# Substitutions in a minibinder against a sesame leucine-rich repeat protein

The target was an R13L1/DRL21-like LRR repeat region domain-containing protein from Sesamum, possibly a single domain of it: MRNKARIRSLKIWFFNEIGTSKKTELIRNEALEALQPHPNLRSLTILNYQGTKFPGWFSSSLNHLSVLEIQECNFIQTLPCLGKLPELEELSVWNTRKLKFLGREFLGIGGDRDSSTPATGVVIKFPKLKKLSFRCCSSWKEWEDITAEEEANPAFSIMPCLREFKIDFCGLTALPHRLLRKASSLEHLTVWDSFHLSERYEEKEGAGGLRSILSHVPHIEMSYSEARVVPRSYETPLPVFYG

The starting design was a 72-residue minibinder: MKLYLRIRGPDPDDLSDEARAYIRELARRLIVAFAKTGQAIYAELVGEDDDGPEDPVTDIVVGDDVPPPADD

Co-folded model of the target and the binder:
């Protein structure tokens, strides 16, 4: 008896509005809200979403999701809480040009939802994340680091399985050193074409040098090129919308 | 106007009951989202065993004669 085939991956591609009137911000946000995927989905790709906020189901309803790709979402200024997703292994954020800030909410710490930490004895954020990539997030300036107390706390774990972290053509001004030190499995750190990070780290020696700050990371690559063409979207299907 | 949903990999006749139910629900949601927002939306679903660009593709018509978006 053959097993029946299952669906594990969904790609959703938004296109520009059709019609003569522009929709409000609330209406644009509702487009993705209505498309909540099956809870057993393993891979989700969102391309060219026109809303300013991601739906609440991003943070709470994707218990089997292992791959999340967010691409060309040019009205988003911050990411939702993804740090509590139990199975997430890969997170890619590409060409999200208005992203400005990542903070404690992205990790899922410091809010009302963090009140249960003593009851469990162990707090793990991004428990299975293995690959993290930010590309072409040119307005992104700040990633709020964890506190020294959080770094020193052995019951507090962030990205324990993270092996690869890549920043490519982004505006970020400083790496979150404490968070990255907690990422004890980190094998590859790559920083390409990111002016402010290159200015801060590439030529420093001693205490300011990135290799001394993140001495547990065996492979650190940092380079900067003066001219670069921003990569185009990944493969783009050409849907038929007219009969 | 026709709206399409693409399935890559599994033959539609070999889909589980849960996958068939999800496809029907997603199709309804695509029509509603287009009617509400005016955004054309493309969705592609990939089967569990699908690993390559050579896998078969089935295009499902999601909506026939979909009306134009309402003015707001």
């Amino acid at each position: 008896m053959r097993n029946k085939a299952r669906i594990r991956s969904l790609k959703i591609w938004f296109f520009n509005e059709i019609g003569t009137s522009k929709k409000t911000e609330l209406i644009r946000n509702e487009a993705l809200e209505a498309l909540q995927p099956h809870p057993n989905l393993r891979s989700l790709t969102i391309l060219n979403y026109q809303g300013t906020k991601f739906p609440g189901w991003f943070s709470s309803s994707l218990n089997h999701l292992s791959v999340l790709e967010i691409q060309e979402c040019n009205f988003i200024q911050t990411l939702p809480c993804l740090g509590k997703l139990p199975e997430l292994e890969e997170l890619s954020v590409w060409n999200t040009r208005k992203l400005k800030f990542l903070g404690r909410e992205f990790l899922g710490i410091g809010g009302d939802r963090d009140s249960s930490t003593p009851a469990t004895g162990v707090v793990i954020k991004f428990p299975k994340l293995k690959k993290l990539s930010f590309r072409c997030c040119s307005s992104w300036k700040e990633w709020e680091d964890i506190t020294a107390e959080e770094e020193a706390n052995p019951a507090f774990s962030i990205m324990p399985c993270l092996r690869e972290f890549k920043i490519d053509f982004c505006g970020l001004t400083a790496l979150p050193h404490r968070l990255l030190r907690k990422a004890s499995s980190l094998e590859h750190l790559t920083v390409w074409d990111s002016f402010h990070l290159s200015e801060r780290y590439e030529e420093k020696e001693g205490a300011g040098g990135l290799r001394s700050i993140l001495s547990h990371v065996p492979h650190i690559e940092m380079s900067y090129s003066e001219a670069r063409v921003v990569p185009r979207s990944y493969e783009t299907p050409l849907p038929v919308f007219y009969g | 106007m026709k709206l399409y949903l693409r399935i890559r990999g599994p033959d539609p006749d070999d889909l589980s009951d849960e996958a068939r139910a999800y496809i029907r629900e997603l199709a309804r949601r695509l029509i509603v989202a287009f009617a509400k927002t005016g955004q054309a939306i493309y969705a592609e679903l990939v089967g569990e065993d699908d690993d390559g660009p050579e896998d078969p593709v089935t295009d499902i018509v999601v909506g026939d004669d979909v009306p134009p978006p309402a003015d707001d």

All structures and binding effects described here were computed, and none was measured.

The site centred on the target strand running from Arg6 to Phe14. The binder's second strand paired with it, with binder Tyr42, Glu44, Val46 and Glu48 making backbone hydrogen bonds. Alongside, the binder's first helix lay against target Ile27, Ala31, Leu35, Pro37 and His38. At one end, binder loop residues Asp14 and Ser16 hydrogen-bonded to the backbone of target Ala5.

Trial 1. Y42V+D71G changed binder Tyr42, which lay against target Trp13, Phe15 and Pro239, and binder Asp71, which grazed target Thr20, Ser21 and Lys23. Predicted affinity was essentially unchanged, so the starting design remained the baseline. The valine lost Pro239 but kept both aromatic neighbours and the backbone bond to Trp13, suggesting that this strand position did not need a ring.

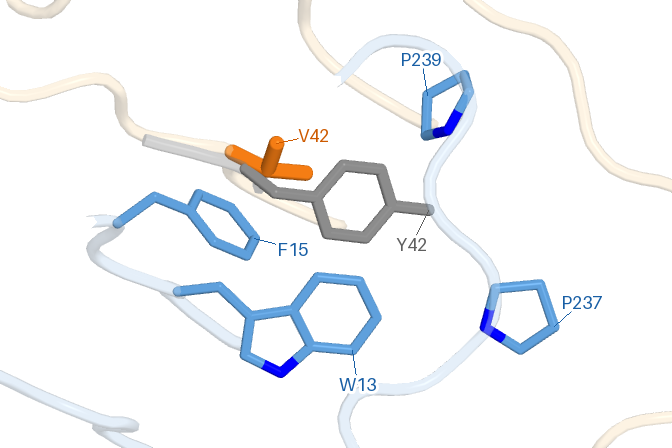
Y42V near target Trp13, Phe15 and Pro239, with the old side chain gray, the new one orange and target residues blue. Throughout, dashed lines are the polar contacts of just the one model drawn; only those that persist from model to model count as bonds in the text.

Trial 2. In Y4S+L15W, binder Tyr4 had no lasting target contact, and Leu15 only brushed target Lys4 and Ala5. Predicted binding was stronger, and this became the baseline. The tryptophan packed against target Ala5 and Arg6, and the serine met target Phe241. The broad indole probably covered surface that leucine could hardly reach, though either substitution may have contributed.

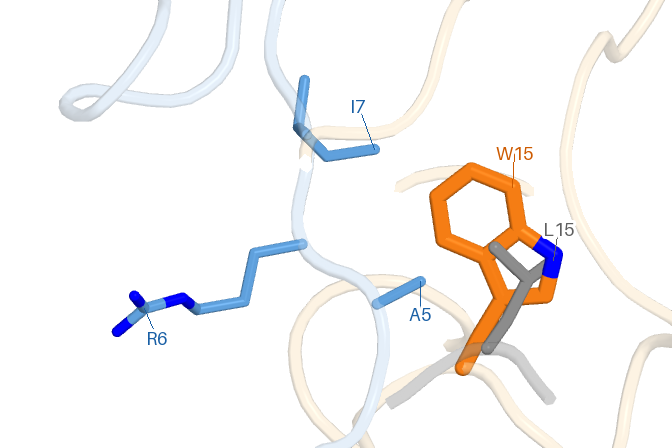
L15W beside target Ala5, Arg6 and Ile7.

Trial 3. Y42M+L45Y altered the binder's pairing strand, where Tyr42 rested on target Trp13 and Phe241, and binder Leu45 on target Ile7 and Leu10. Predicted affinity decreased sharply, and the pair was dropped. The binder could not be placed reliably, so there were no new contacts to read. Since position 42 had tolerated valine, a bulky, polar tyrosine crowding the aliphatic patch at 45 seemed the likelier cause.

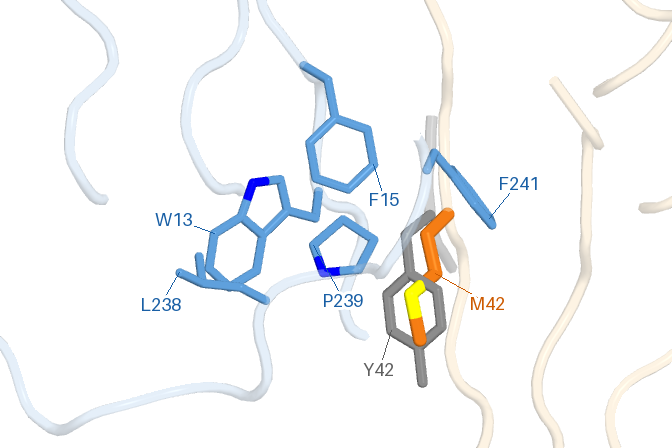
Y42M with target Trp13, Phe15, Pro239 and Phe241.

Trial 4. K2R+W15L+V62I combined two conservative substitutions away from the interface with removal of the indole from target Ala5 and Arg6. The modelled interface deteriorated, and the baseline stood. The restored leucine merely skimmed target Lys4 and Ala5, while binder Arg2 and Ile62 stayed clear. This pointed to the tryptophan's value, although a salt bridge from binder Lys36 to target Glu30 also disappeared.

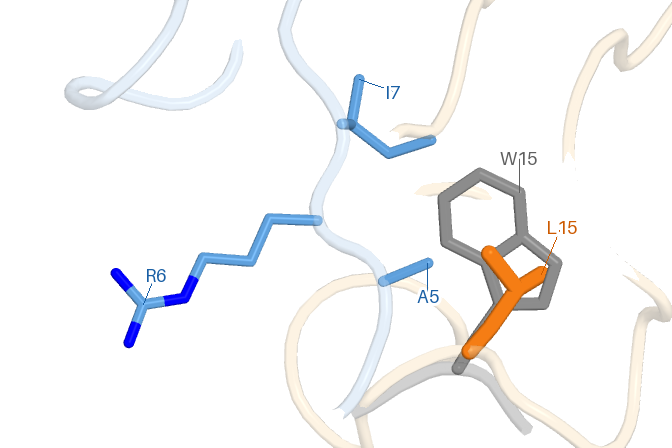
W15L next to target Ala5, Arg6 and Ile7.

Trial 5. E18K+A40N replaced binder Glu18, which packed against and hydrogen-bonded to target His38, and binder Ala40, which paired with and touched target Phe15. The pair was predicted to destabilize the complex and was not kept. The asparagine preserved the Phe15 contacts, but the lysine lost the hydrogen bond and scarcely reached His38. That histidine plausibly preferred an acceptor, which a lysine side chain cannot supply.

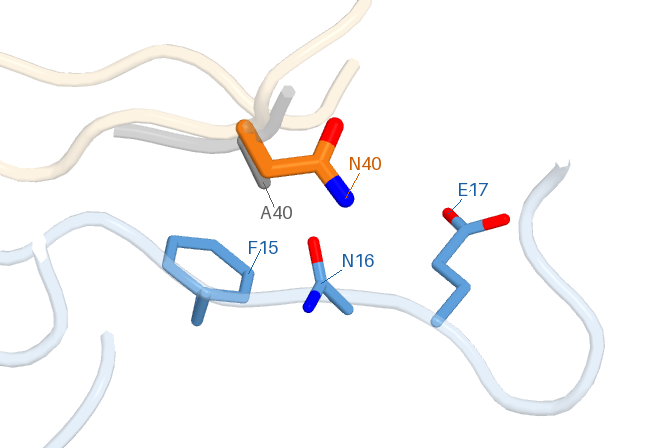
A40N alongside target Phe15, Asn16 and Glu17.

Trial 6. Before G47E+D50Q, binder Gly47 lightly touched target Arg6 and Arg8, and binder Asp50 just reached that same Arg8. Predicted binding was weaker, leaving the baseline in place. The glutamate made only glancing contacts, with no salt bridge, and the glutamine had no stable partner. Losing the glycine's backbone freedom or moving the negative charge may have been costly, but the contacts did not settle it.

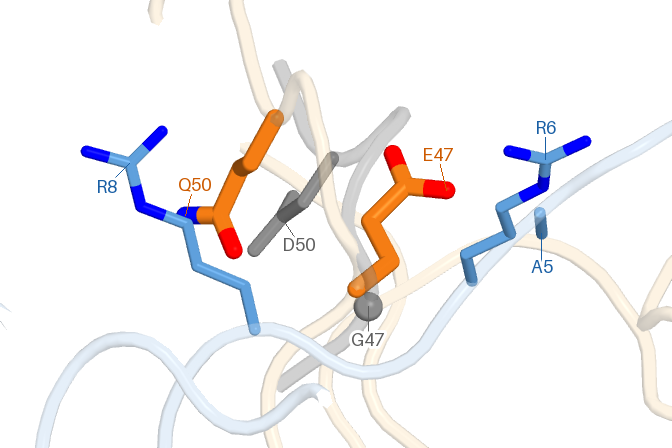
G47E and D50Q around target Ala5, Arg6 and Arg8.

Trial 7. K2R+W15L+D49L changed the binder's noncontacting Lys2, took its Trp15 off target Ala5 and Arg6, and replaced binder Asp49, which grazed target Asn3, Lys4 and Ala5. Predicted affinity decreased, and none was retained. Binder Leu49 settled against target Lys4 and Ala5, which binder Leu15 hardly touched. The new packing apparently could not offset the loss of the indole and, again, of the salt bridge to target Glu30.

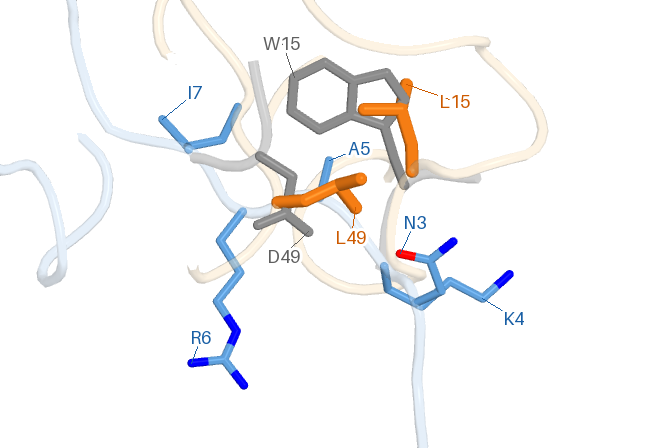
D49L and W15L along target Asn3 to Ile7.

Trial 8. E18D+A35E shortened the binder acid that engaged target His38 and replaced binder Ala35, a helix residue outside the interface. The modelled interface improved, and both substitutions entered the baseline. The aspartate kept the hydrogen bond and packing with His38, the glutamate found no steady partner, and binder Tyr42 regained target Phe15. A shorter acid might cost less to hold in place, but the contacts offered no clear explanation.

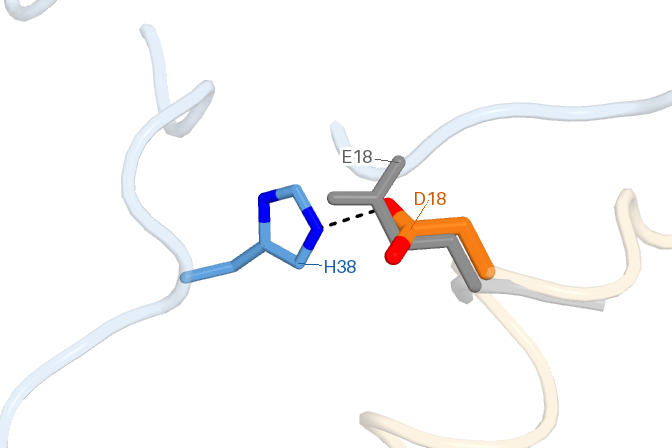
E18D beside target His38.

Trial 9. R29S+L30H+A70G replaced a binder arginine bonded to the backbone of target Gln36, a leucine packed against target Leu35, and an alanine brushing target Val240. Predicted binding was much weaker, so the baseline held. The serine bonded instead to the backbone of target Ala34 and touched Leu35, but the histidine barely met Leu35. Putting a polar ring in place of a hydrophobic contact was a likely cost, though it was not tested alone.

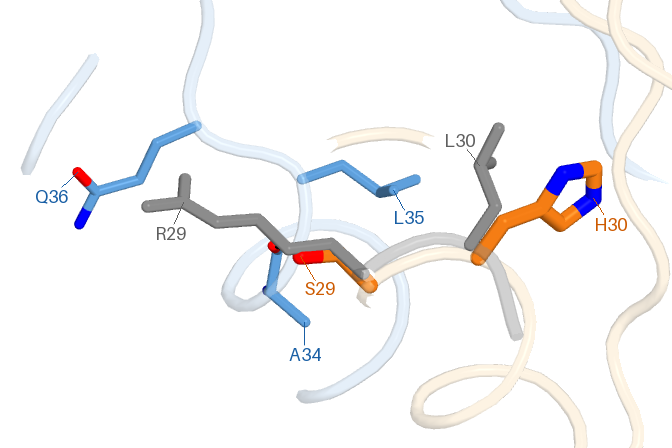
R29S and L30H near target Ala34, Leu35 and Gln36.

Trial 10. E44P+V66L changed binder Glu44, whose backbone paired with target Lys11, and binder Val66, which lay off the interface. There was a large decrease in predicted affinity, and the pair was discarded. No dependable binding arrangement emerged. Proline lacks an amide hydrogen and restricts the backbone, so it probably disrupted the middle of the strand pairing.

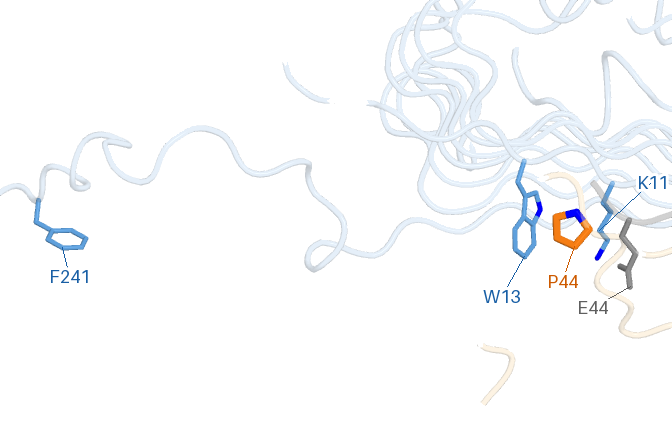
E44P with target Lys11, Trp13 and Phe241.

Trial 11. L26Y+V66E enlarged binder Leu26, which only just reached target Leu10, and put a charge at the noncontacting binder Val66. The modelled interface deteriorated, and the baseline was retained. The tyrosine packed against target Leu10 and Leu35 and bonded to the latter's backbone, while the glutamate grazed target Phe241. However, the binder shifted: its Trp15 lost packing with target Arg6, its Asp18 lost packing with target His38, and its Lys36 lost the bridge to target Glu30. Accommodating the hydroxyl may have displaced the helix.

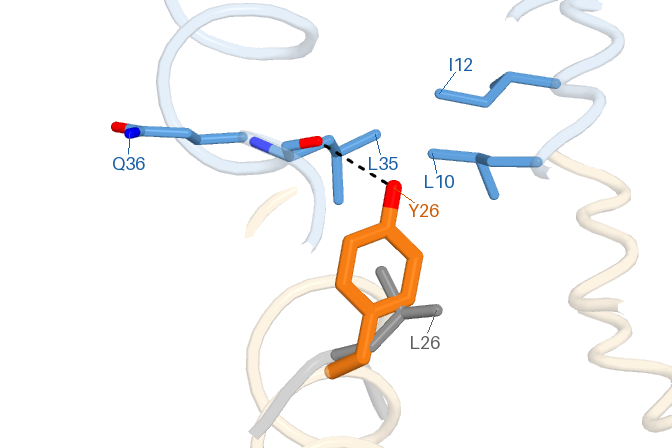
L26Y among target Leu10, Ile12, Leu35 and Gln36.

Trial 12. D14A+L26F+D49L involved binder Asp14, backbone-bonded to target Ala5, binder Leu26, at the edge of target Leu10, and binder Asp49, by then without a lasting contact. Together they were predicted to stabilize the complex and became the baseline. The alanine kept the backbone bond, the phenylalanine spanned target Leu10 and Leu35, and the leucine covered target Asn3, Lys4 and Ala5. Binder Asp50 also gained a salt bridge to target Arg6. Phenylalanine plausibly filled the space without a hydroxyl to satisfy, although no single substitution could be credited.

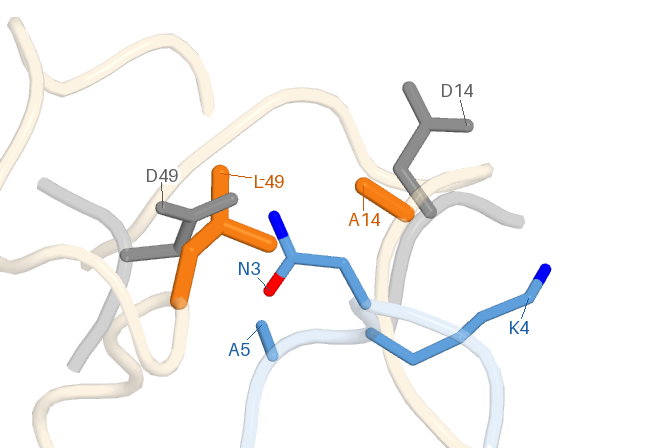
D14A and D49L beside target Asn3, Lys4 and Ala5.

Trial 13. W15L+I31A+D55L replaced binder Trp15, which now rested on target Ile7, and binder Ile31 and Asp55, neither in steady contact with the target. Predicted affinity decreased steeply, and the set was rejected. Binder Leu15 gave up Ile7 and only brushed target Lys4 and Ala5, while binder Leu55 packed against that alanine. Beyond the missing indole, trimming Ile31 may have loosened the binder's own fold, which interface contacts would not reveal.

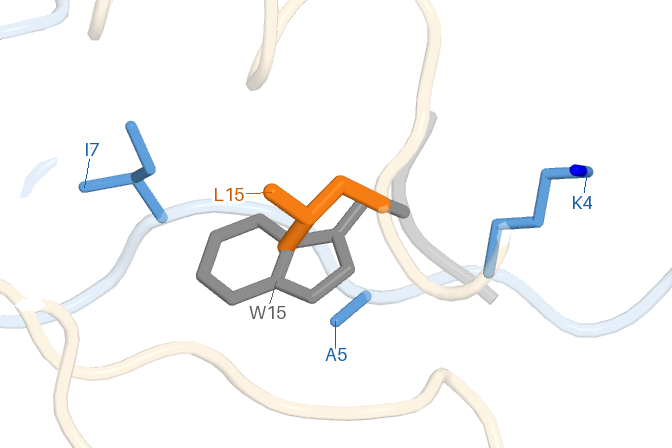
W15L near target Lys4, Ala5 and Ile7.

Trial 14. W15L+E48S+G52D took the indole off target Ile7, replaced the noncontacting binder Gly52, and shortened binder Glu48, which paired with target Arg6 and lay against target Arg8. Predicted binding was weaker than for the baseline, which stayed. The leucine again made only marginal contact, and the serine kept the backbone bond but lost Arg8. Binder Asp50 also lost its bridge to Arg6. A thinner grip on this basic end of the site was the likely reason.

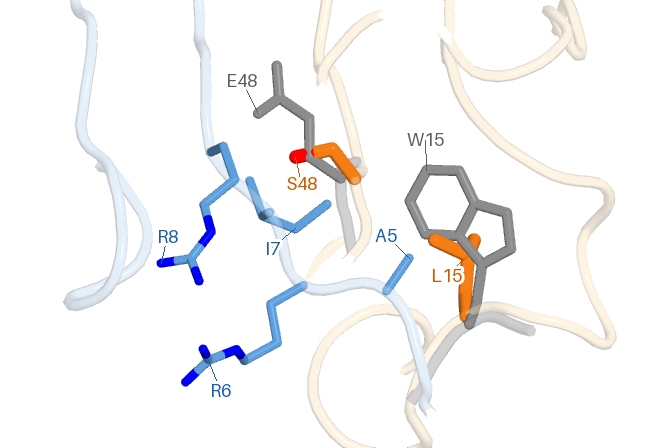
E48S and W15L along target Ala5 to Arg8.

Trial 15. G47H+E48S changed binder Gly47, which skimmed target Arg6, Ile7 and Arg8, and the neighbouring glutamate that rested on Arg8. The pair was predicted to destabilize the complex and was set aside. The histidine packed against target Arg6 and Ile7, but binder Trp15 lost Ile7, and the serine kept only its backbone bond. A side chain at 47 may have competed with the indole for space.

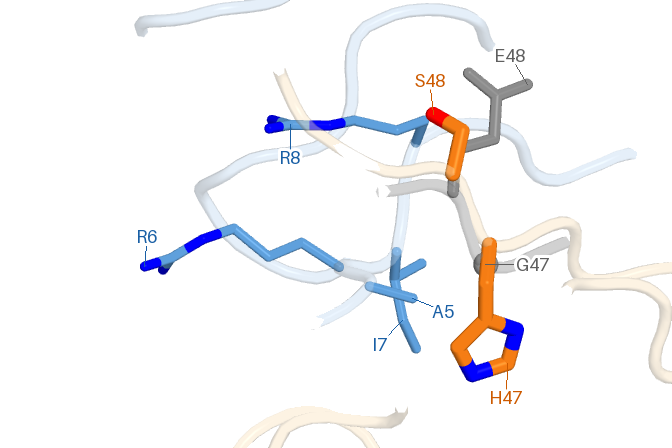
E48S and G47H with target Ala5, Arg6, Ile7 and Arg8.

Trial 16. W15L+G47I+E48V replaced the binder's tryptophan on target Ile7, the glycine skimming that same residue, and the glutamate on target Arg8. The modelled interface deteriorated badly, and the baseline was unchanged. The isoleucine packed against target Ala5, Arg6 and Ile7, the valine preserved the glutamate's contacts, and the leucine hardly reached Ala5. Binder Asp13 lost its backbone bond to target Lys4, and binder Ala14 and Ser16 lost theirs to Ala5. Added bulk at 47, with no indole as an anchor, probably pried this loop away.

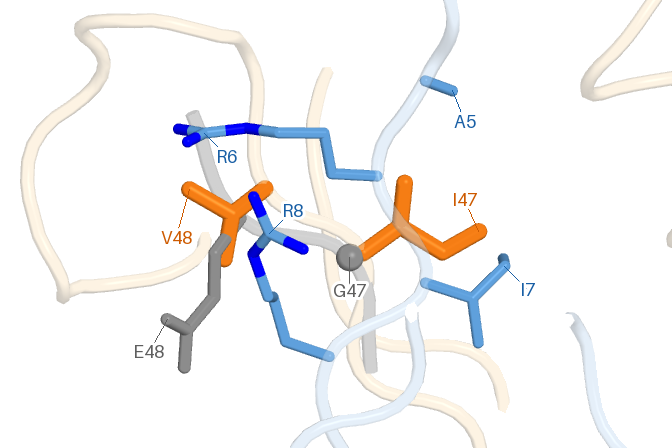
E48V and G47I beside target Ala5, Arg6, Ile7 and Arg8.

The best design came from trial 12 and carried Y4S+D14A+L15W+E18D+L26F+A35E+D49L, with a confidently modelled interface and much stronger predicted binding than the start: MKLSLRIRGPDPDAWSDDARAYIREFARRLIVAFEKTGQAIYAELVGELDDGPEDPVTDIVVGDDVPPPADD

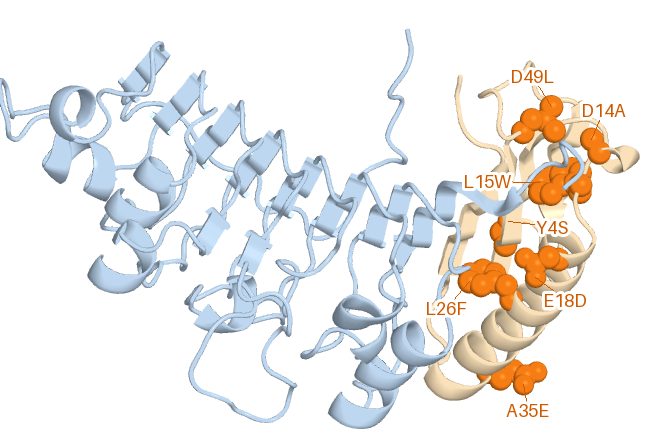
The final complex, with the target pale blue, the binder pale orange and side chains that differ from the start as orange spheres.

The predictions favored a binder that paired with the target strand through the backbone at positions 42, 44, 46 and 48, while its loop at 13 to 16 held target Lys4 and Ala5. Binder position 42 accepted tyrosine or valine. The preferred hydrophobic set was Trp15 over target Ile7, Phe26 across target Leu10 and Leu35, Leu30 on target Leu35, Leu45 on target Leu10, and Leu49 against target Asn3 to Ala5. Around it, the best model placed binder Asp18 at target His38, binder Lys36 at target Glu30, and acids at 48 and 50 by target Arg6 and Arg8.

In the binder, the predictions disfavored proline in the pairing strand, leucine at 15, lysine at 18, serine at 48, polar rings at 26, 30 or 45, and every replacement tried for Gly47. Because substitutions always came in groups, these preferences remained inferences, and the most repeatedly supported were a large aromatic at 15 and no side chain at 47.